Substitutions in a nanobody directed at a bacterial cupin protein

The target is a bacterial Cupin 2 domain-containing protein: MPDNGNLLDRLPPPGGDESFDTLFERAGTRIERIVSHGHASPPGFWYDQEQAEWVIVVQGEAVLAFADGERREMRAGDWVTIAPHRRHRVESTGPATVWLAVHVDS

The starting binder is a 124-residue nanobody: DVQLVESGGGLVQPGGSLRLSCAASGRTSSTYVLGWFRQAPGKEREFIGAINLRRRIIYYAVSEKGRFTISRDNSKNTLYLQMNSLRPEDTAVYYCAAGVKNSFIRVIKDPDYWGQGTLVTVSS

Predicted structure:
């Protein structure tokens, strides 16, 4: 893993799957860049994870939906903490949407 | 090559529980996603859920309505499906599947490897 960089460099082009790049991983903490180009969770699918997640939209926009009914429209600079096992999905993303996610063991 | 062997199926009464296991062997280091599907008689194969092994994230189809839980044992390279509050509609052959791409969507549509399946019968 490189020891420096810029989140907005070398973005994958549109037309492929969402991109997930691990930037840092130590002792129960994992930091990743996510790049989305209009990607969304298929209808009726939810994420569930053991790690707590802190995630920010660095560029672009997205909508996160939670199984408890909460929706968060997120633009650049907006962040959210997702508790372990809180079911969520990506309802929508804009073009060239860049996220930074921090996953931490509880 | 990745080999997947399911076990734990059988006959169970409505309201009961079963835990299915999927033992993965062979070239498992190239696998990103392990998941569960089922196929009831006369129905299309249905995705239940999957785990991304590197991102440690589980992805569930909502149709299971919280009755099923996916987990894994890292030391045994084994995927589990815990099924609770079983109903006759859950009667199906349950399949383990694996994908070598870092994408849940691709595994849902076209897994790279399948197990042979294990039969679960829910009947009074």
């Amino acid at each position: 893993m490189p020891d420096n960089g810029n989140l907005l460099d070398r973005l994958p082009p549109p037309g492929g799957d969402e991109s997930f790049d691990t930037l840092f991983e130590r002792a129960g903490t994992r930091i990743e860049r996510i790049v989305s180009h209009g990607h969304a969770s298929p209808p009726g699918f939810w994420y569930d994870q053991e790690q707590a997640e802190w995630v920010i939209v660095v560029q672009g926009e997205a909508v996160l939906a939670f199984a408890d009914g909460e929706r968060r429209e997120m633009r650049a600079g907006d962040w959210v903490t997702i508790a372990p096992h809180r079911r969520h999905r990506v309802e929508s993303t804009g073009p060239a949407t860049v996220w930074l996610a921090v996953h931490v063991d509880s | 090559d990745v080999q997947l062997v399911e076990s734990g199926g059988g006959l169970v009464q409505p309201g009961g529980s079963l835990r299915l296991s999927c033992a993965a062997s062979g070239r498992t280091s190239s696998t990103y996603v392990l998941g569960w599907f089922r196929q009831a008689p006369g129905k299309e194969r249905e995705f239940i859920g999957a785990i991304n092994l590197r991102r440690r994230i589980i992805y569930y189809a909502v149709s299971e309505k919280g009755r099923f839980t996916i987990s894994r044992d890292n030391s045994k390279n084994t995927l589990y499906l815990q099924m609770n509050s079983l109903r006759p509609e859950d009667t199906a052959v349950y399949y383990c599947a694996a994908g070598v791409k870092n994408s849940f969507i691709r595994v849902i549509k076209d897994p790279d490897y399948w197990g042979q399946g294990t039969l679960v019968t829910v009947s009074s």

Numbering runs sequentially along each chain and follows no antibody scheme. All structures and binding effects here are computed predictions, not measurements.

The site centres on target residues Gly44 to Gln49, where the binder's Ile58, Tyr60 and Val62 make backbone hydrogen bonds to the target's Asp48, Trp46 and Gly44, respectively. Side chains from CDR2, CDR3 and the framework cover the target's aromatic Phe45, Trp46 and Tyr47, while binder arginines pair with its Asp17, Glu32 and Asp105. Each variant is built from, and compared with, the best binder so far, called the parent sequence.

The first variant is R54E+N102V+R106K. In CDR2, Arg54 grazes target Arg30; in CDR3, Asn102 grazes target Phe20 and Arg106 forms a salt bridge with target Asp17. Put simply, the trio is predicted to make this binder stick far less tightly. No reliable bound structure emerges, and the loss cannot be assigned to any one substitution.

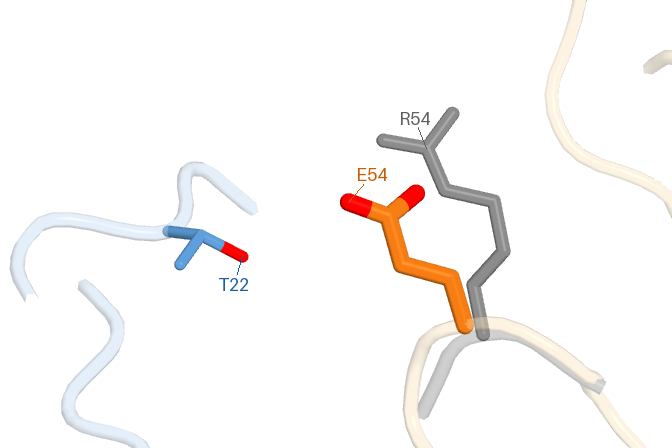
R54E is shown near target Thr22, with the old side chain gray, the new one orange and the target blue. Here and below, any dashes link polar atoms that lie close in one sampled model; the text follows the consensus of the predictions, so the two can differ.

R55N+F104T replaces Arg55, which lies against target Phe20 and Arg30 and pairs with target Glu32, and Phe104, which rests on target Tyr47. Bearing these substitutions, the binder is expected to bind much less strongly. Its placement becomes uncertain. Losing a salt bridge, aromatic packing or both could be responsible.

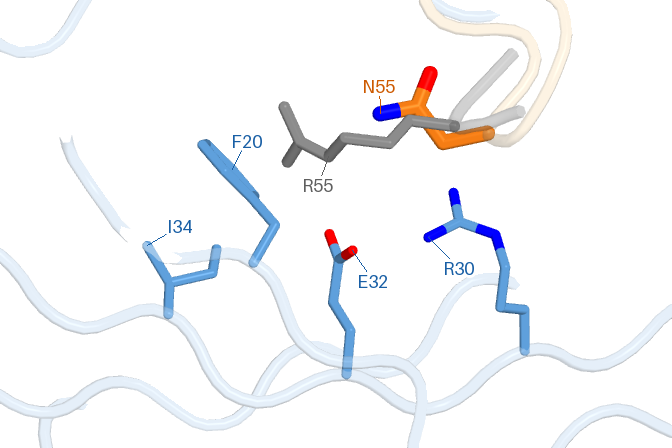
R55N is shown with target Phe20, Arg30, Glu32 and Ile34.

In T31I+I105M+R106G, the old Thr31 in CDR1 has no lasting target contact, Ile105 sits against target Pro42, and Arg106 pairs with target Asp17. The change badly hurts predicted binding, leaving no dependable pose. Glycine cannot keep the salt bridge and may loosen CDR3, though its effect is not isolated.

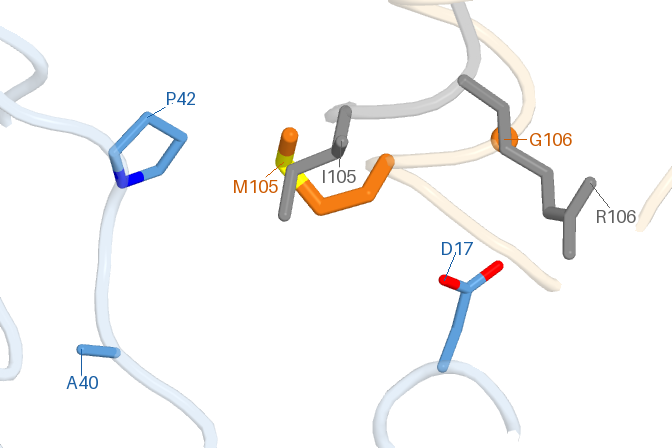
I105M and R106G are shown with target Asp17, Ala40 and Pro42.

N102D alters only the asparagine that brushes target Phe20. In the prediction, this makes the binder hold on far less tightly, with no clear bound arrangement. Aspartate is about the size of asparagine, so the likely problem is negative charge near a hydrophobic ring on an acidic surface.

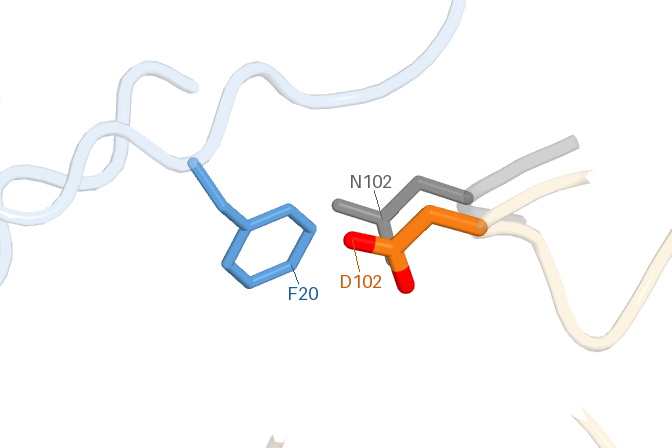
N102D is shown with target Phe20.

S103L replaces a CDR3 serine in light contact with target Asp17. With leucine there, the binder is modelled as binding much more weakly and cannot be placed reliably. A larger, nonpolar group may fit poorly beside that carboxylate.

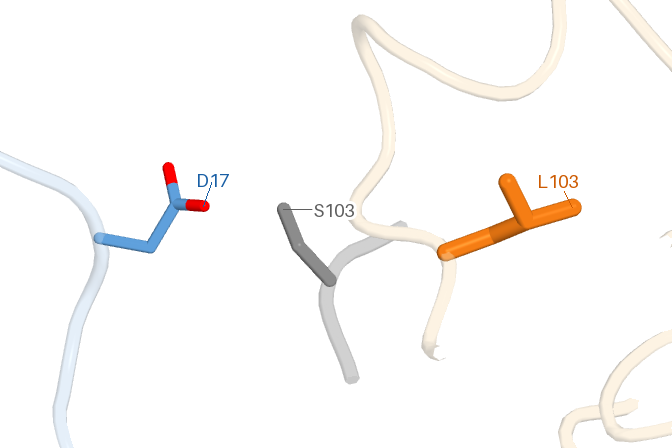
S103L is shown with target Asp17.

R54E+I105L changes the arginine skimming target Arg30 and the isoleucine on target Pro42. The pair severely hurts computed binding, and no trustworthy complex results. R54E has now appeared in two weakened variants, which casts suspicion on it, although neither tests it alone.

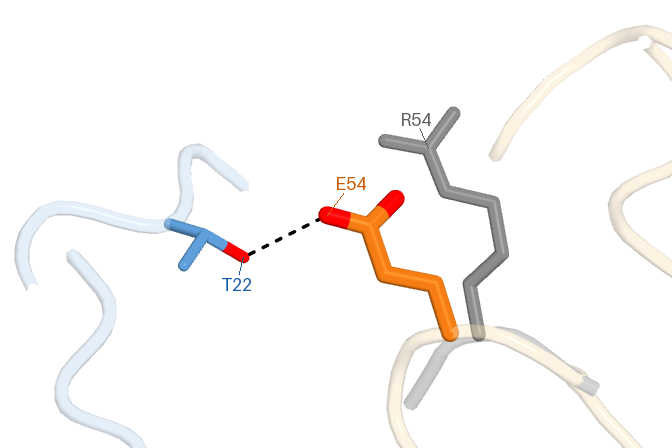
R54E is shown with target Thr22.

R54D reverses the charge of that same lightly engaged arginine, with nothing else altered. In short, the binder is predicted to stick far less tightly. There is no settled pose, and the old contact does not explain the loss, since target Arg30 should welcome an acid. Repulsion from the target's wider acidic surface is one possibility.

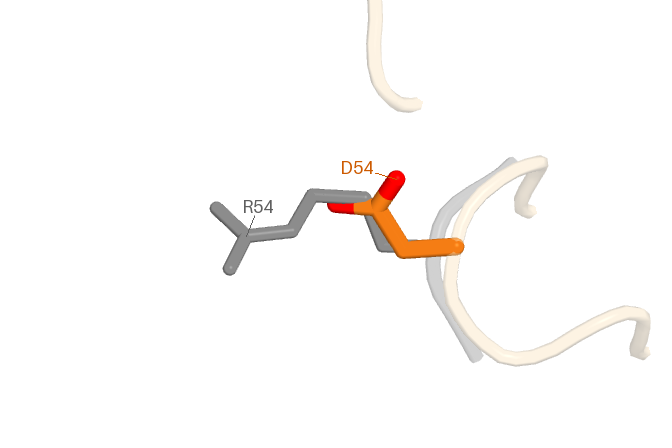
R54D is shown with no target residue close enough to be drawn.

R54K+D110G, still on the starting sequence, changes the arginine beside target Arg30 and a CDR3 aspartate with no persistent target contact. Carrying both, the binder is predicted to bind more strongly, and this becomes the parent sequence. Lys54 only grazes target Thr22 and Arg30, and Gly110 makes no steady contact. Removing a negative charge or freeing the loop might help, but the two substitutions cannot be separated.

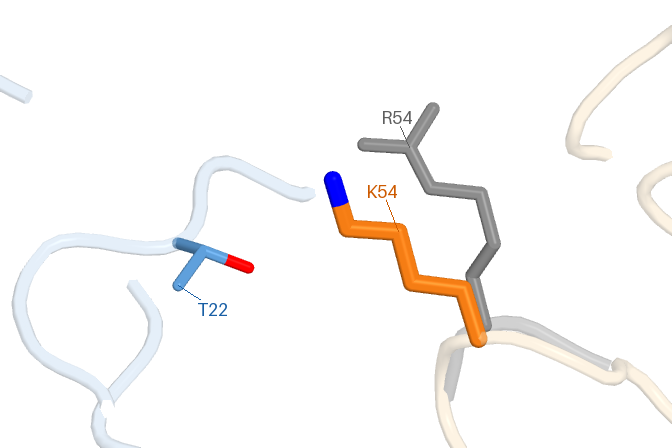
R54K is shown with target Thr22.

R56H+I57Y+Y59I alters CDR2. In the parent, Arg56 pairs with target Glu50 and Asp105 and lies on target Gln51, Ile57 rests on target Tyr47 and Gln49, and Tyr59 covers target Phe45, Trp46 and Tyr47. The change greatly hurts predicted binding. Tyr57 keeps its neighbours and adds target His103 and a hydrogen bond to target Glu53, while Ile59 meets target Pro42, Phe45 and Tyr47. His56, however, makes only glancing contacts, and the lost salt bridges may outweigh any gains.

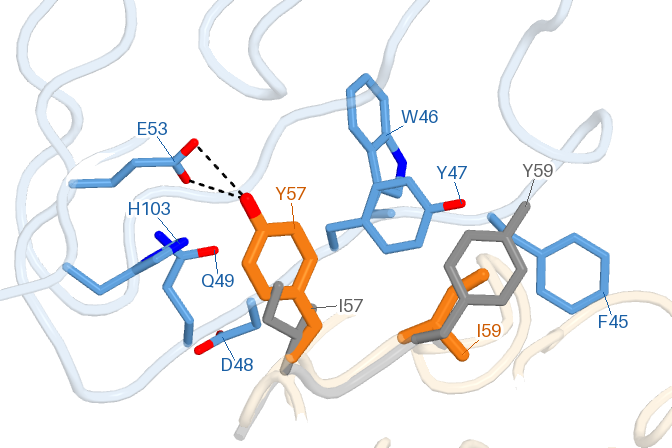
I57Y and Y59I are shown with target residues including Phe45, Tyr47, Gln49, Glu53 and His103.

I57F puts a ring in place of the isoleucine on target Tyr47 and Gln49. Put simply, it is expected to make the binder stick much less tightly. No convincing pose is found, suggesting that a bulky ring is hard to accommodate here, perhaps more so without tyrosine's hydrogen-bonding hydroxyl.

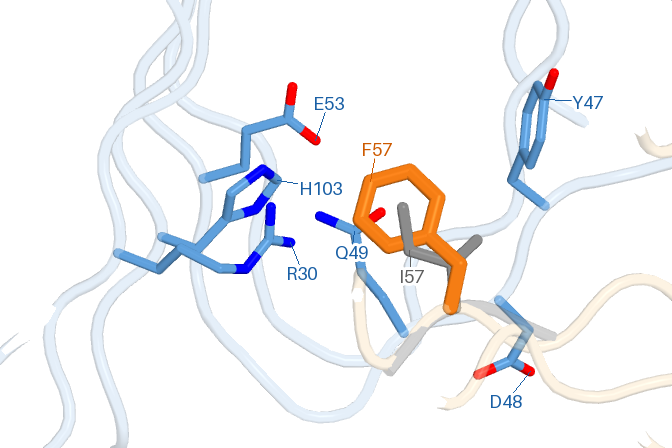
I57F is shown with target residues including Tyr47, Gln49, Glu53 and His103.

I57N swaps the same isoleucine for a polar residue of similar size. Bearing this substitution, the binder is computed to bind less strongly. Asn57 still lies against target Gln49 but loses target Tyr47, which suggests that nonpolar contact with that ring matters.

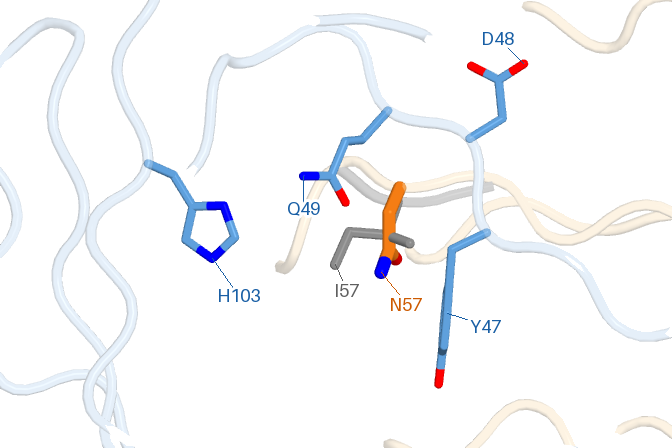
I57N is shown with target Tyr47, Asp48, Gln49 and His103.

I57Q offers target Tyr47 and Gln49 a longer amide in place of isoleucine. The change hurts predicted binding. Gln57 reaches target Tyr47 and hydrogen bonds to target Gln49, but binder Ile58 stops packing against target Asp48. The new hydrogen bond apparently does not make up for isoleucine's compact hydrophobic fit.

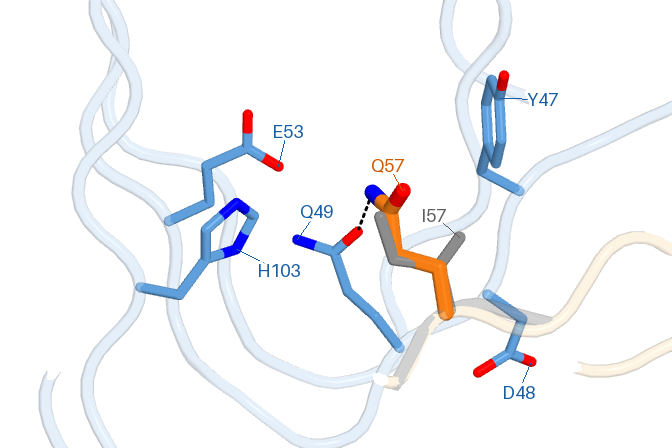
I57Q is shown with target Tyr47, Asp48, Gln49, Glu53 and His103.

S103Y revisits the serine at the edge of target Asp17. The modelled binder sticks far less tightly and has no well-defined position. Since tyrosine retains a hydroxyl and fares like leucine, size or loop shape is the likelier common cause.

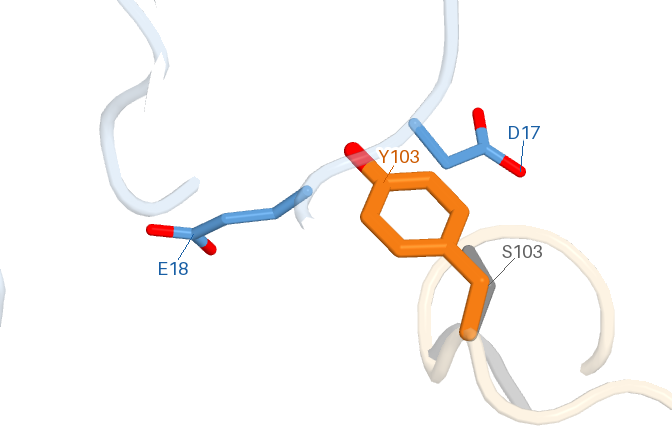
S103Y is shown with target Asp17 and Glu18.

K54R+I105M+V107F changes the lysine grazing target Thr22 and Arg30, the isoleucine on target Pro42, and a CDR3 valine without stable target contact. With these substitutions, the binder is predicted to bind more strongly, and all three enter the parent sequence. The restored Arg54 now forms a salt bridge with target Glu25, Met105 stays on target Pro42, and Phe107 gains no steady contact. That bridge would fit the poor showing of acids at position 54, but the starting design had arginine without it, so the credit stays with the group.

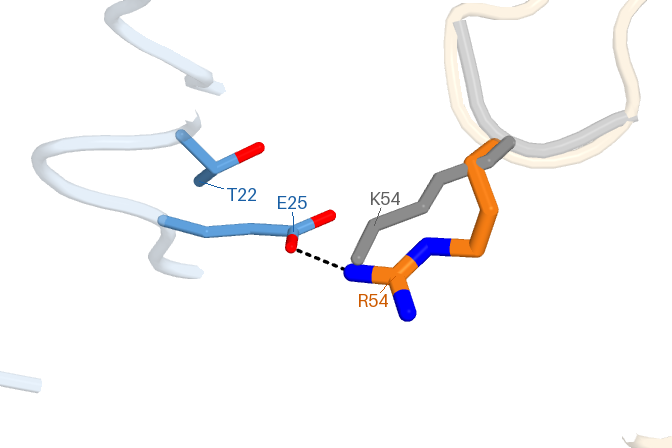
K54R is shown with target Thr22 and Glu25.

M105L+R106S+I108L alters CDR3, where Met105 lies on target Pro42, Arg106 pairs with target Asp17, and Ile108 now only brushes target Phe45. The change hurts computed binding. Leu108 packs against target Phe45, but Leu105 scarcely reaches target Pro42 and Asp17, and Ser106 offers that aspartate a hydrogen bond in place of a salt bridge. Either weakened contact could account for the decline.

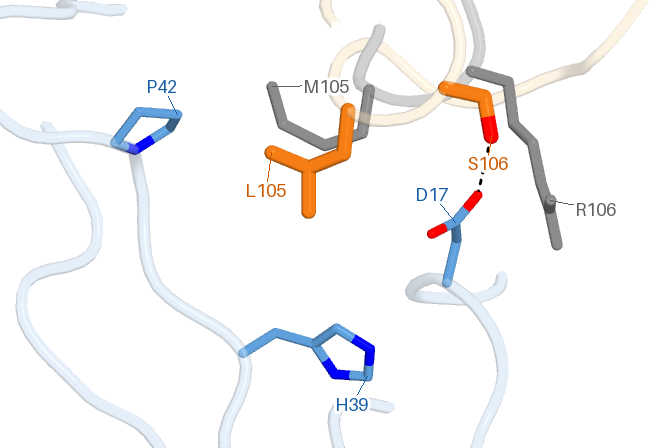
M105L and R106S are shown with target Asp17, His39 and Pro42.

Y59L replaces a tyrosine that, in this parent, rests on target Phe45 and Tyr47. Put simply, Y59L is predicted to make the binder stick more tightly, and it is carried forward. Leu59 contacts both rings and target Trp46 as well. Tyrosine also reached that tryptophan in earlier parents, so the advantage may lie in how comfortably the smaller side chain fits the aromatic patch.

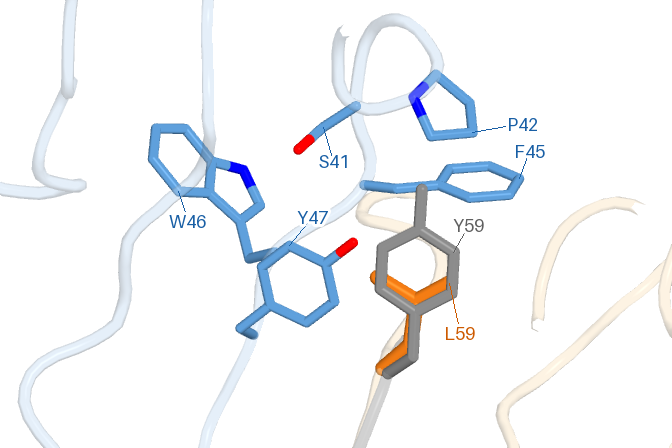
Y59L is shown with target Ser41, Pro42, Phe45, Trp46 and Tyr47.

N102E lengthens and charges the residue that skims target Phe20. Bearing it, the binder is expected to bind less strongly. Glu102 packs more fully against that ring, but as with aspartate, the negative charge probably carries a cost here.

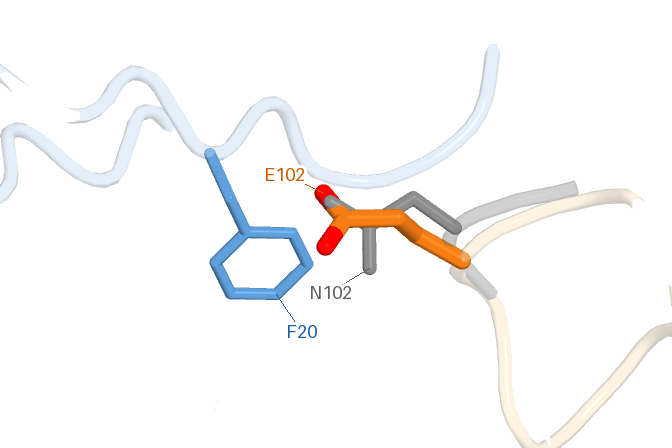
N102E is shown with target Phe20.

L59Y+I108L+G110D changes Leu59 on the target's aromatic patch, Ile108 on target Phe45, and Gly110, which has no regular target contact. The change hurts predicted binding severely, so the parent sequence stands. Of the three rings, Tyr59 keeps only target Tyr47, while Leu108 stays on target Phe45 and Asp110 finds no steady partner. Poorer packing at position 59 agrees with the Y59L result, though the other substitutions may contribute.

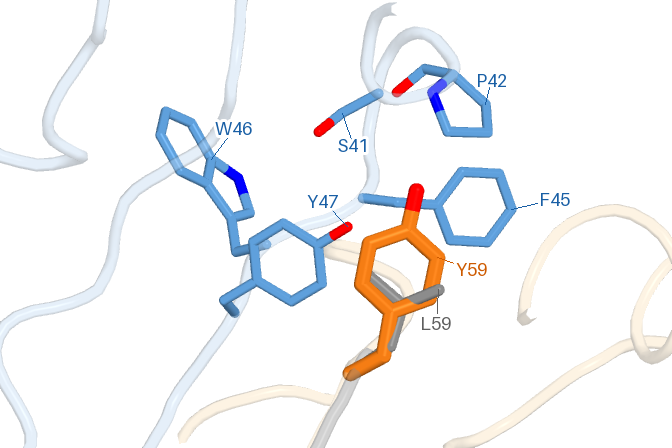
L59Y is shown with target Ser41, Pro42, Phe45, Trp46 and Tyr47.

The best design overall is the starting nanobody with Y59L+I105M+V107F+D110G, position 54 having returned to arginine. Its interface is confidently modelled, and its predicted binding is far better than at the start.

Its sequence is: DVQLVESGGGLVQPGGSLRLSCAASGRTSSTYVLGWFRQAPGKEREFIGAINLRRRIILYAVSEKGRFTISRDNSKNTLYLQMNSLRPEDTAVYYCAAGVKNSFMRFIKGPDYWGQGTLVTVSS

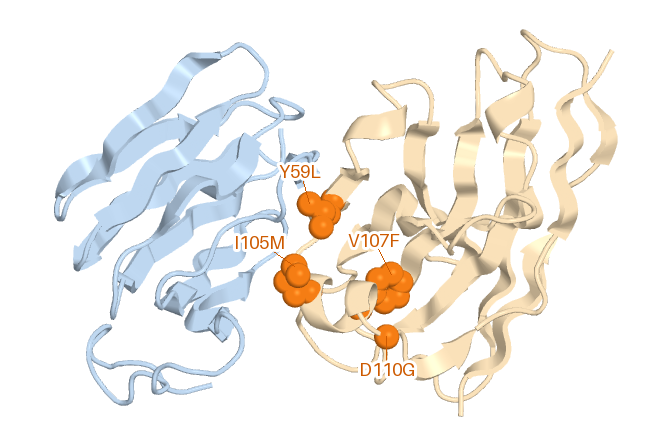
The whole final complex is shown with the target pale blue, the binder pale orange and the side chains that differ from the start as orange spheres.

The predictions favor a binder that keeps the backbone pairing of Ile58, Tyr60 and Val62 and covers the target's aromatic strand with medium-sized aliphatic side chains, isoleucine at 57 and leucine at 59. Both preferences rest on single substitutions. Binder Phe47, Ala61, Phe104 and Ile108 complete that cover, with Met105 on target Pro42. Around it, the predictions favor arginines at 55, 56 and 106, facing target Glu32, Asp105 and Asp17, although these were only replaced in combinations. Likewise, Met105, Phe107 and Gly110 arrived in groups, so their individual worth is unknown. What the predictions disfavor in the binder is an acid at 54 or 102, a bulky replacement for Ser103, and an aromatic or amide side chain at 57, even when the new residue gains a contact.